# Two helices on a phage connector: a binder design walkthrough

The target is a head-tail connector protein from Enterococcus casseliflavus, possibly just one domain of it. Proteins of this family help join the head of a tailed phage to its tail. The binder is a minibinder of 65 residues.

Target sequence: MDLNEIKNYLRVDHSFDDTLLTTLKKVAEEYVYSAIELKNVQDSRFDLAVLLLIGHFYSNRSATTGENISSLPLGVTSLIHQLRGLGSDT

Starting binder sequence: SMEMKNLKMGVFLRKTGEHLDAKDAYPAARGSEAEDKKFSEWKNAEAEFLNSAEELINAPRALMQ

Backbone model:
């Protein structure tokens, strides 16, 4: 998943936040990898979980009160559970 | 552990918002008496954002193993 795909999801049509979005992507990837305990997952559910997290980070500026991610977007927890199931099969 | 990752994520979310707010405030201050202060605030917030990202990424996964 590249920066342009992220920007399309967020409906960002400028480059002003490109470095910021790249950092958000890196953090989101690390978080999902930590939650699923898998490496180098090639599954669209991984990309979607990362994308939903990036959207949460970028769009919820007023949510900068120090709340942890226990209020994740609804689909992220479900995708993590599905992805963890892939690891169990090996 | 995921508890440590979640704690670091909370800090990261706060620093992300602070960085974005400071980044938005700088262009409006260009050419004014506040320009240097807003630039410094933006760069400090950027550094804190990057550090919080590093802390989250480096928080141990091993406690989940």
């Amino acid at each position: 998943m590249d920066l342009n795909e992220i920007k399309n999801y967020l409906r960002v049509d400028h480059s002003f936040d490109d470095t910021l979005l790249t950092t958000l992507k890196k953090v989101a990837e690390e978080y999902v990898y930590s939650a699923i305990e898998l490496k180098n997952v090639q599954d669209s559910r991984f990309d979607l979980a990362v994308l939903l997290l990036i959207g949460h980070f970028y769009s919820n500026r007023s949510a900068t009160t120090g709340e942890n991610i226990s209020s994740l977007p609804l689909g992220v927890t479900s995708l993590i559970h599905q992805l963890r199931g892939l690891g169990s099969d090996t | 552990s995921m508890e440590m990752k979640n704690l670091k994520m909370g800090v990261f979310l706060r620093k992300t918002g602070e960085h974005l707010d400071a980044k938005d405030a700088y262009p409006a201050a260009r050419g004014s008496e506040a320009e240097d202060k807003k630039f410094s605030e933006w760069k400090n917030a950027e550094a804190e954002f990057l550090n919080s990202a590093e802390e989250l990424i480096n928080a141990p996964r091993a406690l989940m193993q």

Structures and binding labels alike are computed from models, not measured, so whether any of these designs really binds is unknown.

The site on the target is mostly helical. Leu20, Leu24, Val27 and Phe57 give it a greasy centre, with Tyr31 and Ser34 further along. Charged residues surround that centre: Asp17, Lys26, Glu30 and Arg61. Phe16 sits in a loop beside Asp17. The binder covers this surface with two helices, called helix 1 and helix 2 below. Each variant is compared with the parent sequence, meaning the best design so far.

## Ile57Tyr

Problem: Position 57 lies in helix 2 of the binder. Does Ile57Tyr favour binding or disfavour it?

Solution: It is predicted to disfavour it, and the parent sequence stays. Ile57 packs against Lys26, Val27 and Glu30 of the target, while Tyr57 keeps only Lys26. Elsewhere, the binder's Asn6 loses its hydrogen bond to target Tyr31, and Met9 and Phe12 both lose target Phe57. A likely reason is that the bulkier, more polar tyrosine fits this spot less well.

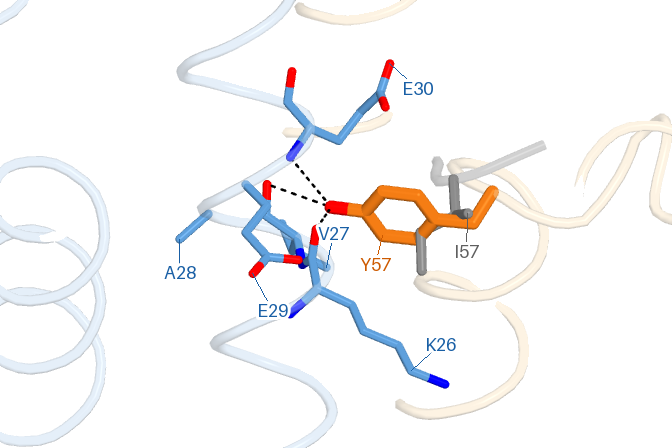
Ile57Tyr, with the old side chain in gray, the new one in orange and target residues including Lys26, Val27 and Glu30 in blue. Throughout, dashed lines are the polar contacts of just the one model drawn; some don't hold up in repeat predictions, and the text doesn't count them.

## Phe12Leu/Ala53Asn

Problem: Position 12 is in helix 1 and position 53 in helix 2. Would Phe12Leu/Ala53Asn disrupt binding to the target?

Solution: Yes, the model expects binding to be badly disrupted, and the parent sequence is kept. In the parent, Phe12 packs into the greasy centre of the site, against target Leu24, Val27 and Phe57, and Ala53 only grazes Thr23 and Val27. The variant's complex is not predicted reliably, so its new contacts can't be read. Leucine is smaller than phenylalanine and lacks its ring, which may weaken the core, but the two mutations can't be separated.

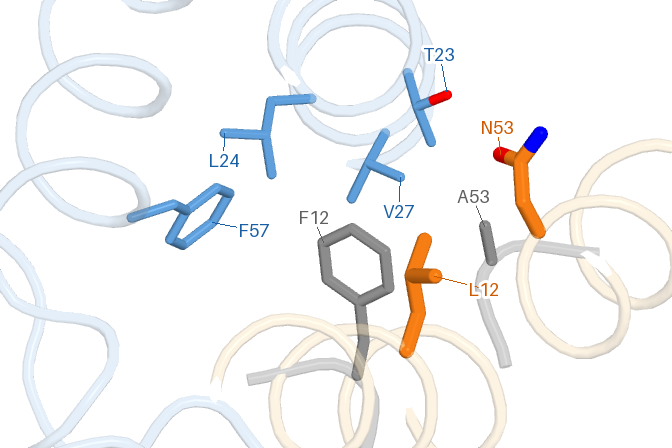
Phe12Leu/Ala53Asn beside target residues Thr23, Leu24, Val27 and Phe57.

## Phe12Leu/Leu20Glu

Problem: Both mutations fall in helix 1. Should the Phe12Leu/Leu20Glu variant be tagged better, worse or a tie?

Solution: Worse, by prediction, so the parent sequence carries on. Phe12 has the core contacts just described, and the binder's Leu20 packs on target Leu20 and Arg61. Again the modelled complex is too uncertain to show what replaces them. Glutamate could in principle pair with Arg61, but it gives up a greasy contact with target Leu20, which may cost more. How much of the loss belongs to either mutation is unknown.

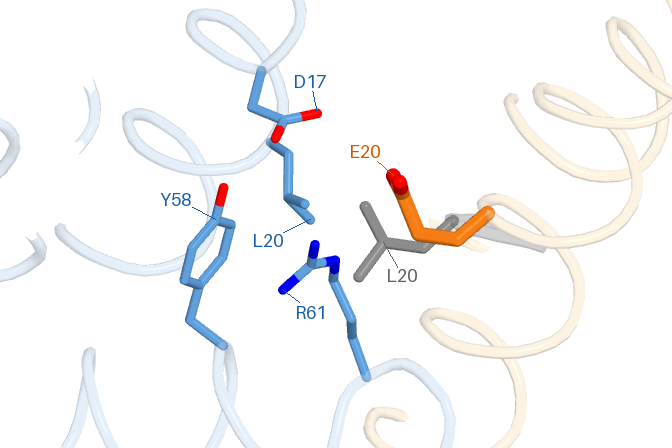
Leu20Glu with target residues Asp17, Leu20, Tyr58 and Arg61.

## Leu20Phe

Problem: Here position 20 in helix 1 changes alone. Does Leu20Phe favour binding or disfavour it?

Solution: Neither, it seems: the predicted result is about level, and the parent sequence stays. Phe20 keeps the contacts with target Leu20 and Arg61 and adds Tyr58. The larger ring is evidently tolerated in the model, probably because it stays nonpolar, but the extra contact brings no clear gain.

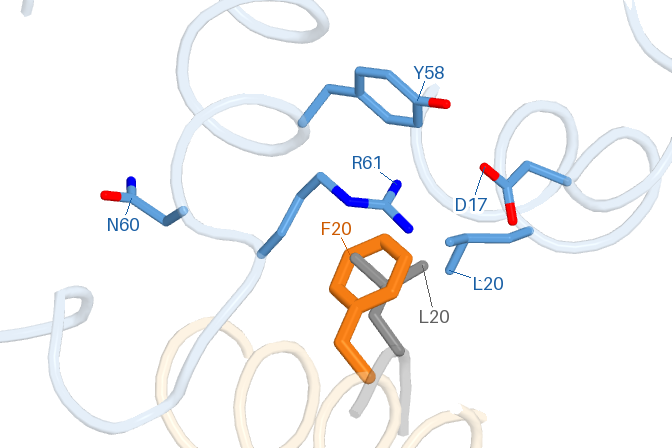
Leu20Phe near target residues Leu20, Tyr58 and Arg61.

## Phe12Trp/Met64Ile

Problem: Position 12 is in helix 1, and position 64 is near the end of helix 2. Would Phe12Trp/Met64Ile disrupt binding to the target?

Solution: No, predicted binding looks undisturbed, though not improved, and the parent sequence remains. Trp12 holds the same target residues as Phe12: Leu24, Val27 and Phe57. Met64 packs on target Ser34 and Glu37, and Ile64 has no lasting contact there. Met2 and Lys5 of the binder also lose contacts, while Leu13 gains Glu67 and Asn68. One large aromatic seems able to stand in for another at position 12, although the paired mutation could mask a small effect.

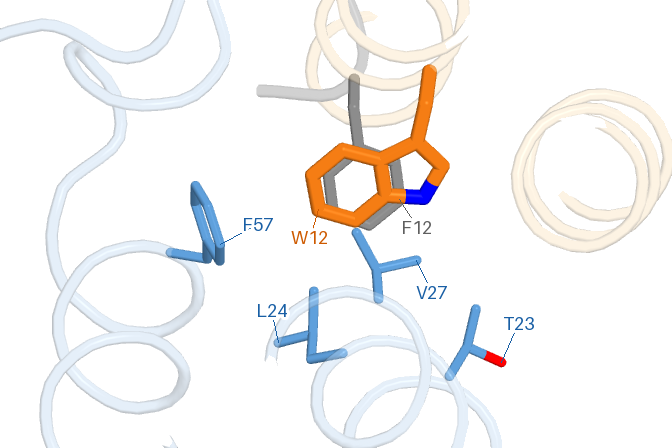
Phe12Trp against target residues Thr23, Leu24, Val27 and Phe57.

## Ile57Leu

Problem: Position 57 in helix 2 returns, now with a close relative of isoleucine. Is the Ile57Leu variant better, worse or a tie?

Solution: A tie, by prediction, so the parent sequence is kept. Leu57 still packs on target Lys26 and Glu30 but loses Val27. Elsewhere, the binder's His19 gains target Leu20, while Met2 loses Tyr31 and Ala35. Leucine matches isoleucine in size and greasiness, which probably explains why it is tolerated better than tyrosine.

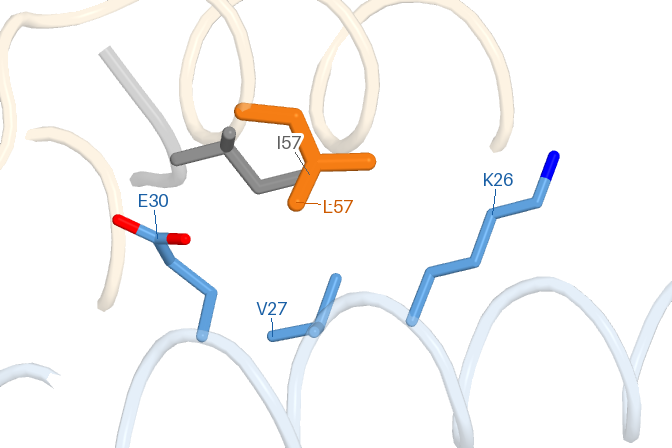
Ile57Leu with target residues Lys26, Val27 and Glu30.

## Arg14Tyr

Problem: Position 14 sits in helix 1. Does Arg14Tyr favour binding or disfavour it?

Solution: Neither, as far as the prediction shows, and the parent sequence stays. Arg14 only brushes target Gly66, and Tyr14 has no stable contact at all. The binder's Leu50 picks up target Thr23. With so little resting on this side chain, a small effect is unsurprising.

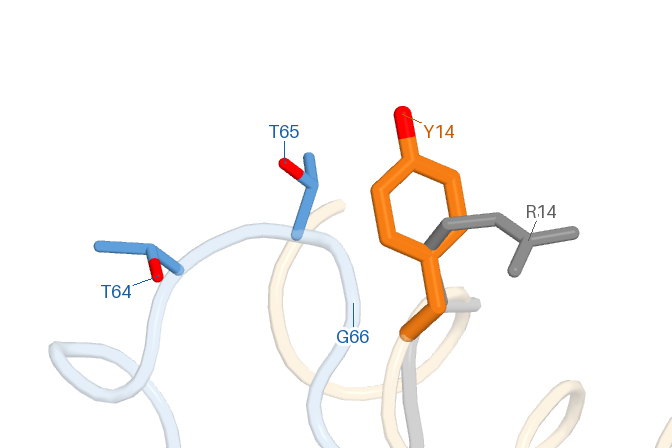
Arg14Tyr near target residues Thr64, Thr65 and Gly66.

## Lys5Glu

Problem: Position 5 is near the start of helix 1. Would Lys5Glu disrupt binding to the target?

Solution: Yes, binding is predicted to suffer, and the parent sequence is retained. Lys5 forms a salt bridge with target Glu30 and packs on Ser34. The variant's own contacts are not modelled with confidence. Even so, the mutation puts a negative charge where the parent pairs a positive one with Glu30, and repulsion is a plausible cause.

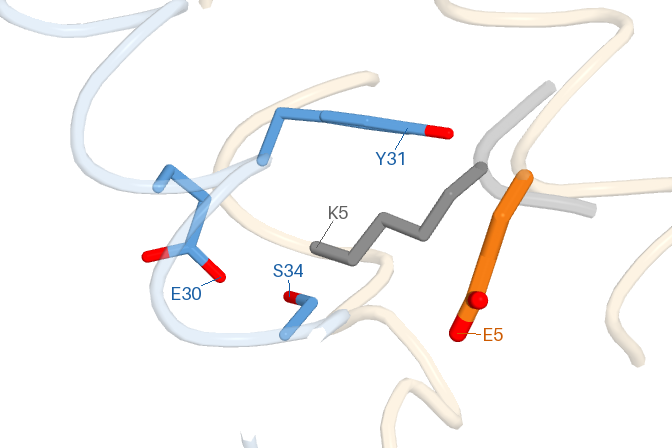
Lys5Glu, laid onto the earlier design's pose, with target residues Glu30, Tyr31 and Ser34.

## Gly10Arg/Lys23Trp

Problem: Both positions are in helix 1, well apart. Should the Gly10Arg/Lys23Trp variant be tagged better, worse or a tie?

Solution: Worse, according to the model, so the parent sequence holds. Arg10 merely skims target Gly66 and Ile69, much as Gly10 skims Gly66. The larger change is at position 23: Lys23 hydrogen-bonds to the backbone of target Phe16, packs on that residue and forms a salt bridge with Asp17, and Trp23 keeps none of this. Losing a positive charge beside Asp17 probably contributes, though the pair was not split.

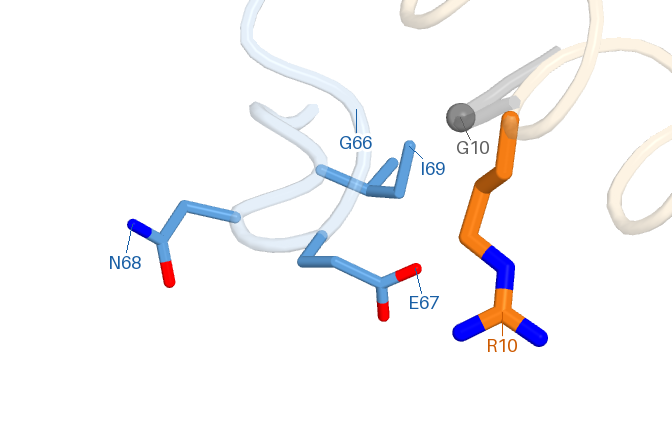
Gly10Arg with target residues Gly66, Glu67, Asn68 and Ile69.

## Lys5Phe

Problem: Position 5 in helix 1 now receives a greasy ring. Does Lys5Phe favour binding or disfavour it?

Solution: It is predicted to disfavour it strongly, and the parent sequence stays. Lys5 offers its salt bridge to target Glu30 and its contact with Ser34. The new complex is not predicted firmly enough to list contacts for Phe5. Phenylalanine carries no charge to pair with Glu30, which may be part of the cause, but the size of the drop goes unexplained.

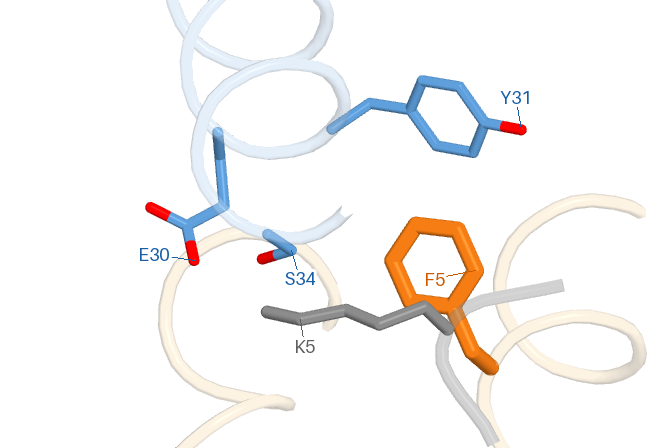
Lys5Phe near target residues Glu30, Tyr31 and Ser34.

## Pro60Met

Problem: Position 60 lies late in helix 2. Would Pro60Met disrupt binding to the target?

Solution: No, it is predicted to enhance binding, and this variant becomes the new parent sequence. Pro60 makes no lasting contact, whereas Met60 packs on target Glu30 and Tyr31. The binder also shifts on the target. Its His19 gains Leu20, Lys23 packs on Asp17 and Trp42 reaches Phe16, while Met2 loses Tyr31 and Ala35, and Lys5 loses its salt bridge with Glu30. The longer, flexible, nonpolar methionine probably helps by filling space that proline leaves empty.

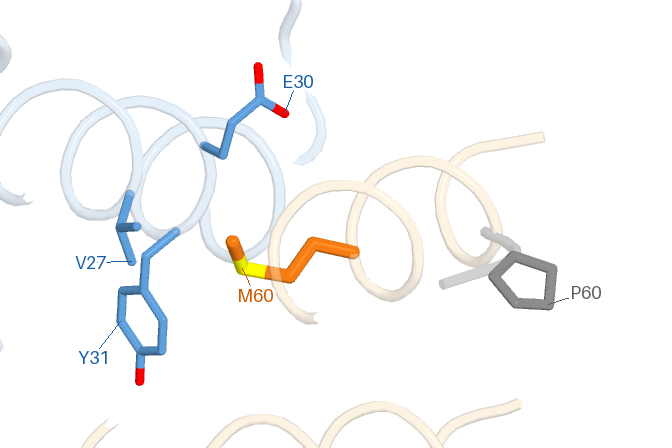
Pro60Met, the old binder laid onto the new pose, with target residues Val27, Glu30 and Tyr31.

## Glu3Tyr/Pro27Val

Problem: Position 3 is at the start of helix 1 and position 27 near its end. Is the Glu3Tyr/Pro27Val variant better, worse or a tie?

Solution: Better, by prediction, so it replaces the parent sequence. Neither Glu3 nor Tyr3 has a steady contact with the target. Pro27 has none either, but Val27 packs on target Phe16, and the binder's Arg30 now does too. Leu50 gives up Thr19. A nonpolar side chain against an aromatic one is a sensible source of the gain, but Tyr3 could also contribute in a way the contacts don't show.

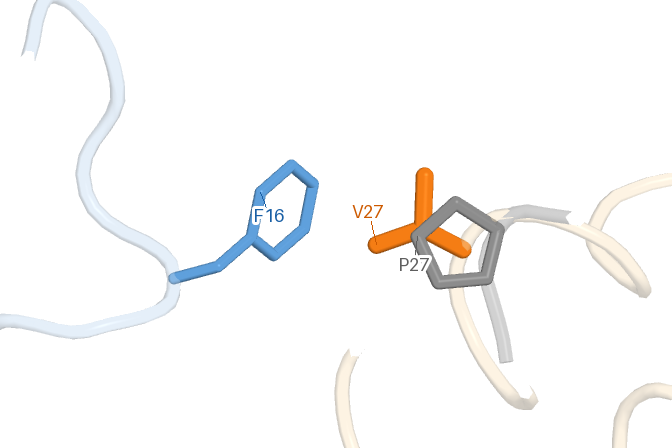
Pro27Val beside target residue Phe16.

## Ala34Glu

Problem: Position 34 is in helix 2. Does Ala34Glu favour binding or disfavour it?

Solution: Neither, on the model's evidence, and the parent sequence stays. Ala34 has no stable contact with the target, and Glu34 finds none. A side chain this far from the partner probably has little direct say in binding.

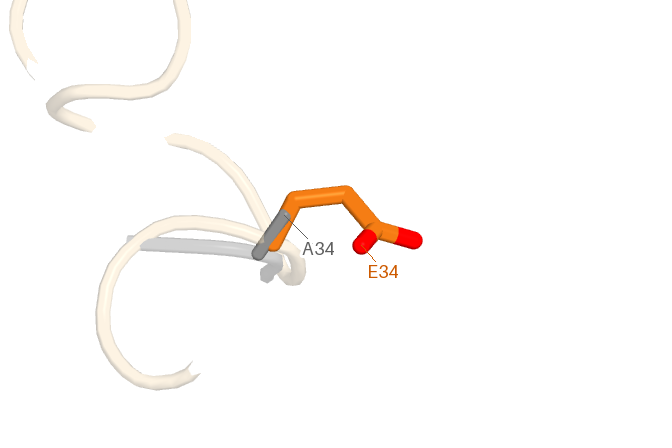
Ala34Glu, with no target residue close enough to be drawn.

## His19Leu/Val27Glu

Problem: Both mutations are in helix 1, and position 27 changes for a second time. Would His19Leu/Val27Glu disrupt binding to the target?

Solution: Yes, binding is predicted to weaken, and the parent sequence is kept. The direct contacts barely change: Leu19 still packs on target Leu20, as His19 does, and Glu27 still touches Phe16, as Val27 does. However, the binder's Arg30 loses Phe16. A charged glutamate probably suits the aromatic Phe16 less than valine does, but the contacts don't settle which mutation matters.

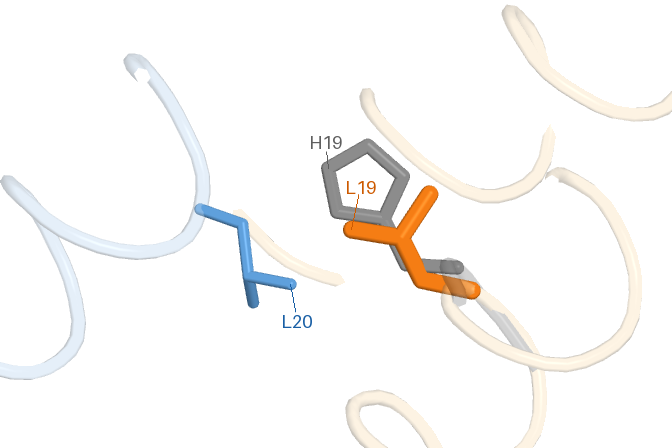
His19Leu near target residue Leu20.

## Leu20Gln/Phe49Met

Problem: Position 20 is in helix 1 and position 49 in helix 2. Should the Leu20Gln/Phe49Met variant be tagged better, worse or a tie?

Solution: Worse, the model predicts, and the parent sequence stays. In this parent, the binder's Leu20 packs on target Leu20, Tyr58 and Arg61. Gln20 hydrogen-bonds to Arg61 but loses the other two. Phe49 packs on target Leu20, Thr23 and Leu24, and Met49 keeps only Leu20. The binder's Asp24 also loses its salt bridge with Arg61. The new hydrogen bond apparently doesn't repay the lost greasy packing, to which both mutations may contribute.

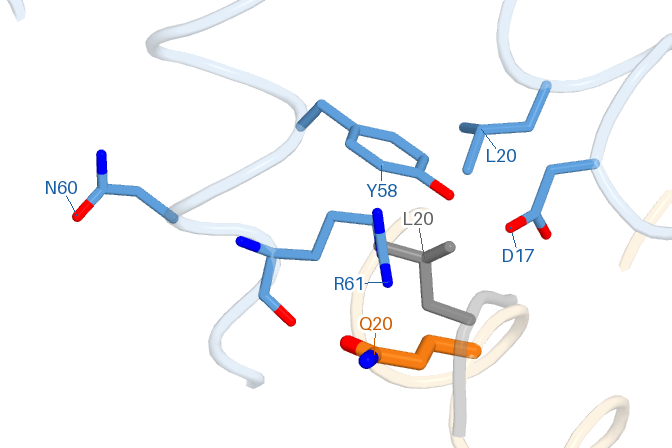
Leu20Gln with target residues Leu20, Tyr58 and Arg61.

## Lys37Glu

Problem: Position 37 is in helix 2. Does Lys37Glu favour binding or disfavour it?

Solution: Neither, it appears: predicted binding is about the same, and the parent sequence remains. Neither side chain has a steady contact with the target, although the binder's Met64 loses Lys39. Reversing a charge seems to matter little at this distance.

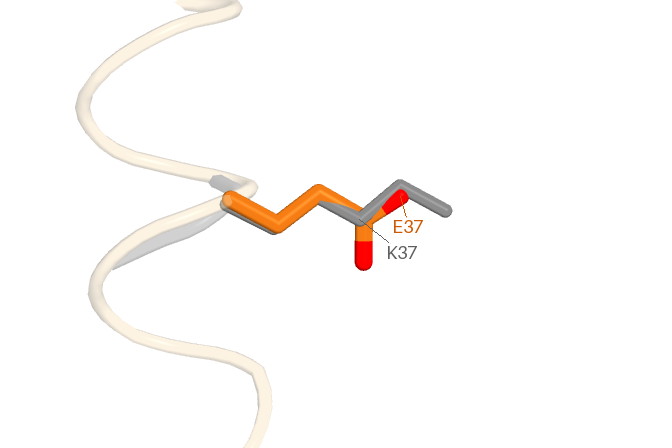
Lys37Glu, with no target residue near enough to be drawn.

## Gly17Arg/Asp24Leu

Problem: Both positions belong to helix 1. Would Gly17Arg/Asp24Leu disrupt binding to the target?

Solution: No, predicted binding looks undisturbed, and the parent sequence stays. Arg17 grazes target Asn60, Arg61 and Ala63, where Gly17 reaches nothing. Asp24 has a salt bridge with Arg61, which Leu24 cannot form. The binder's Asp21 also pairs with Arg61 in the parent, which may soften that loss, though the two mutations could equally offset each other.

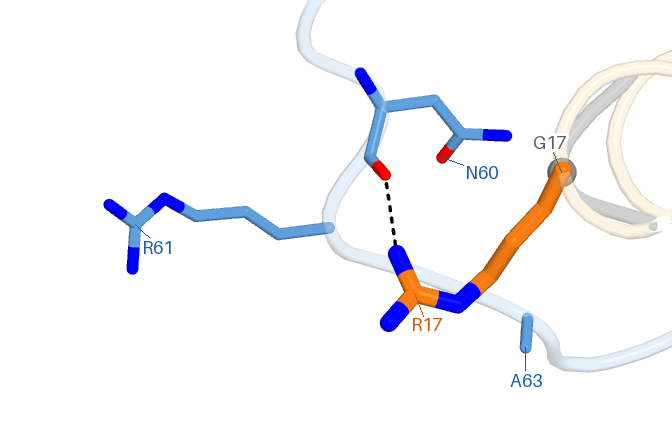
Gly17Arg near target residues Asn60, Arg61 and Ala63.

## Arg14Trp/Lys23Phe

Problem: Both mutations put aromatic rings into helix 1. Is the Arg14Trp/Lys23Phe variant better, worse or a tie?

Solution: Much worse, by prediction, so the parent sequence stands. Position 14 has no lasting contact before or after. Lys23 packs on target Phe16 and forms a salt bridge with Asp17. Phe23 keeps Phe16 and adds His14 but loses the salt bridge, and the binder's Val27 and Arg30 both lose Phe16. The missing charge opposite Asp17 is a likely factor, with any share from Trp14 unresolved.

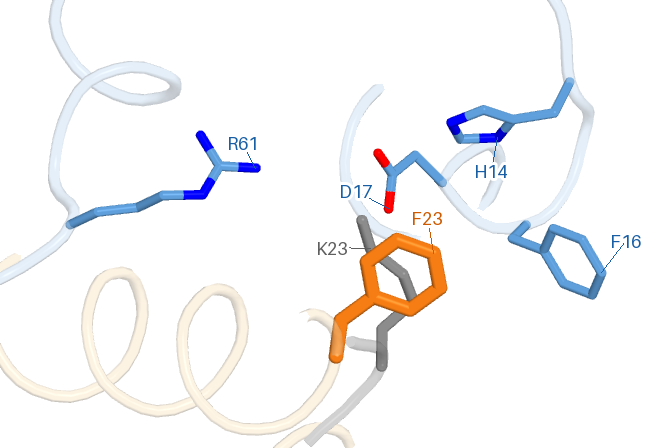
Lys23Phe with target residues His14, Phe16, Asp17 and Arg61.

## The final design

The best design carries Glu3Tyr, Pro27Val and Pro60Met, and is predicted to bind far better than the starting sequence.

Final binder sequence: SMYMKNLKMGVFLRKTGEHLDAKDAYVAARGSEAEDKKFSEWKNAEAEFLNSAEELINAMRALMQ

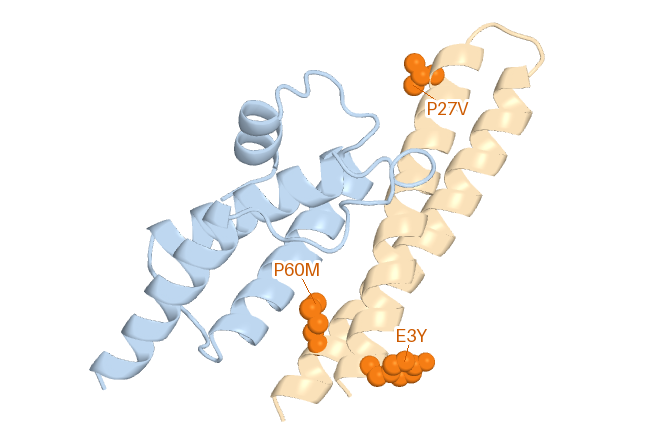
The whole final complex, target in pale blue and binder in pale orange, with the side chains that differ from the start as orange spheres.

## What this target wants from a binder

The predictions favour a greasy core with well-placed charges around it. At binder position 12, they favour a large aromatic facing target Leu24, Val27 and Phe57: tryptophan holds level, while both variants with leucine fall, each alongside another mutation. Position 57 suits a medium-sized aliphatic, either isoleucine or leucine, rather than tyrosine. Position 20 accepts leucine or phenylalanine. The variants with glutamate or glutamine there do worse, though never with that mutation alone.

At position 60, methionine is the clearest gain, since it was tested by itself and packs on target Glu30 and Tyr31. Valine at position 27, against Phe16, looks favourable, with the caution that it arrived together with Tyr3.

Among the charges, lysine at position 23 looks worth keeping opposite Asp17, as both aromatic replacements do worse, each in a pair. Lysine at position 5 beats glutamate and phenylalanine in the starting design, yet its salt bridge with Glu30 disappears in the better Met60 variant, so its later value is uncertain. Asp24 seems less critical, at least when Arg17 is present.

The predictions advise against putting polar or negative side chains into the greasy patches, or trading Lys23 for a ring. Positions 34 and 37, away from the target, appear free to vary, and tyrosine at position 14 is tolerated too.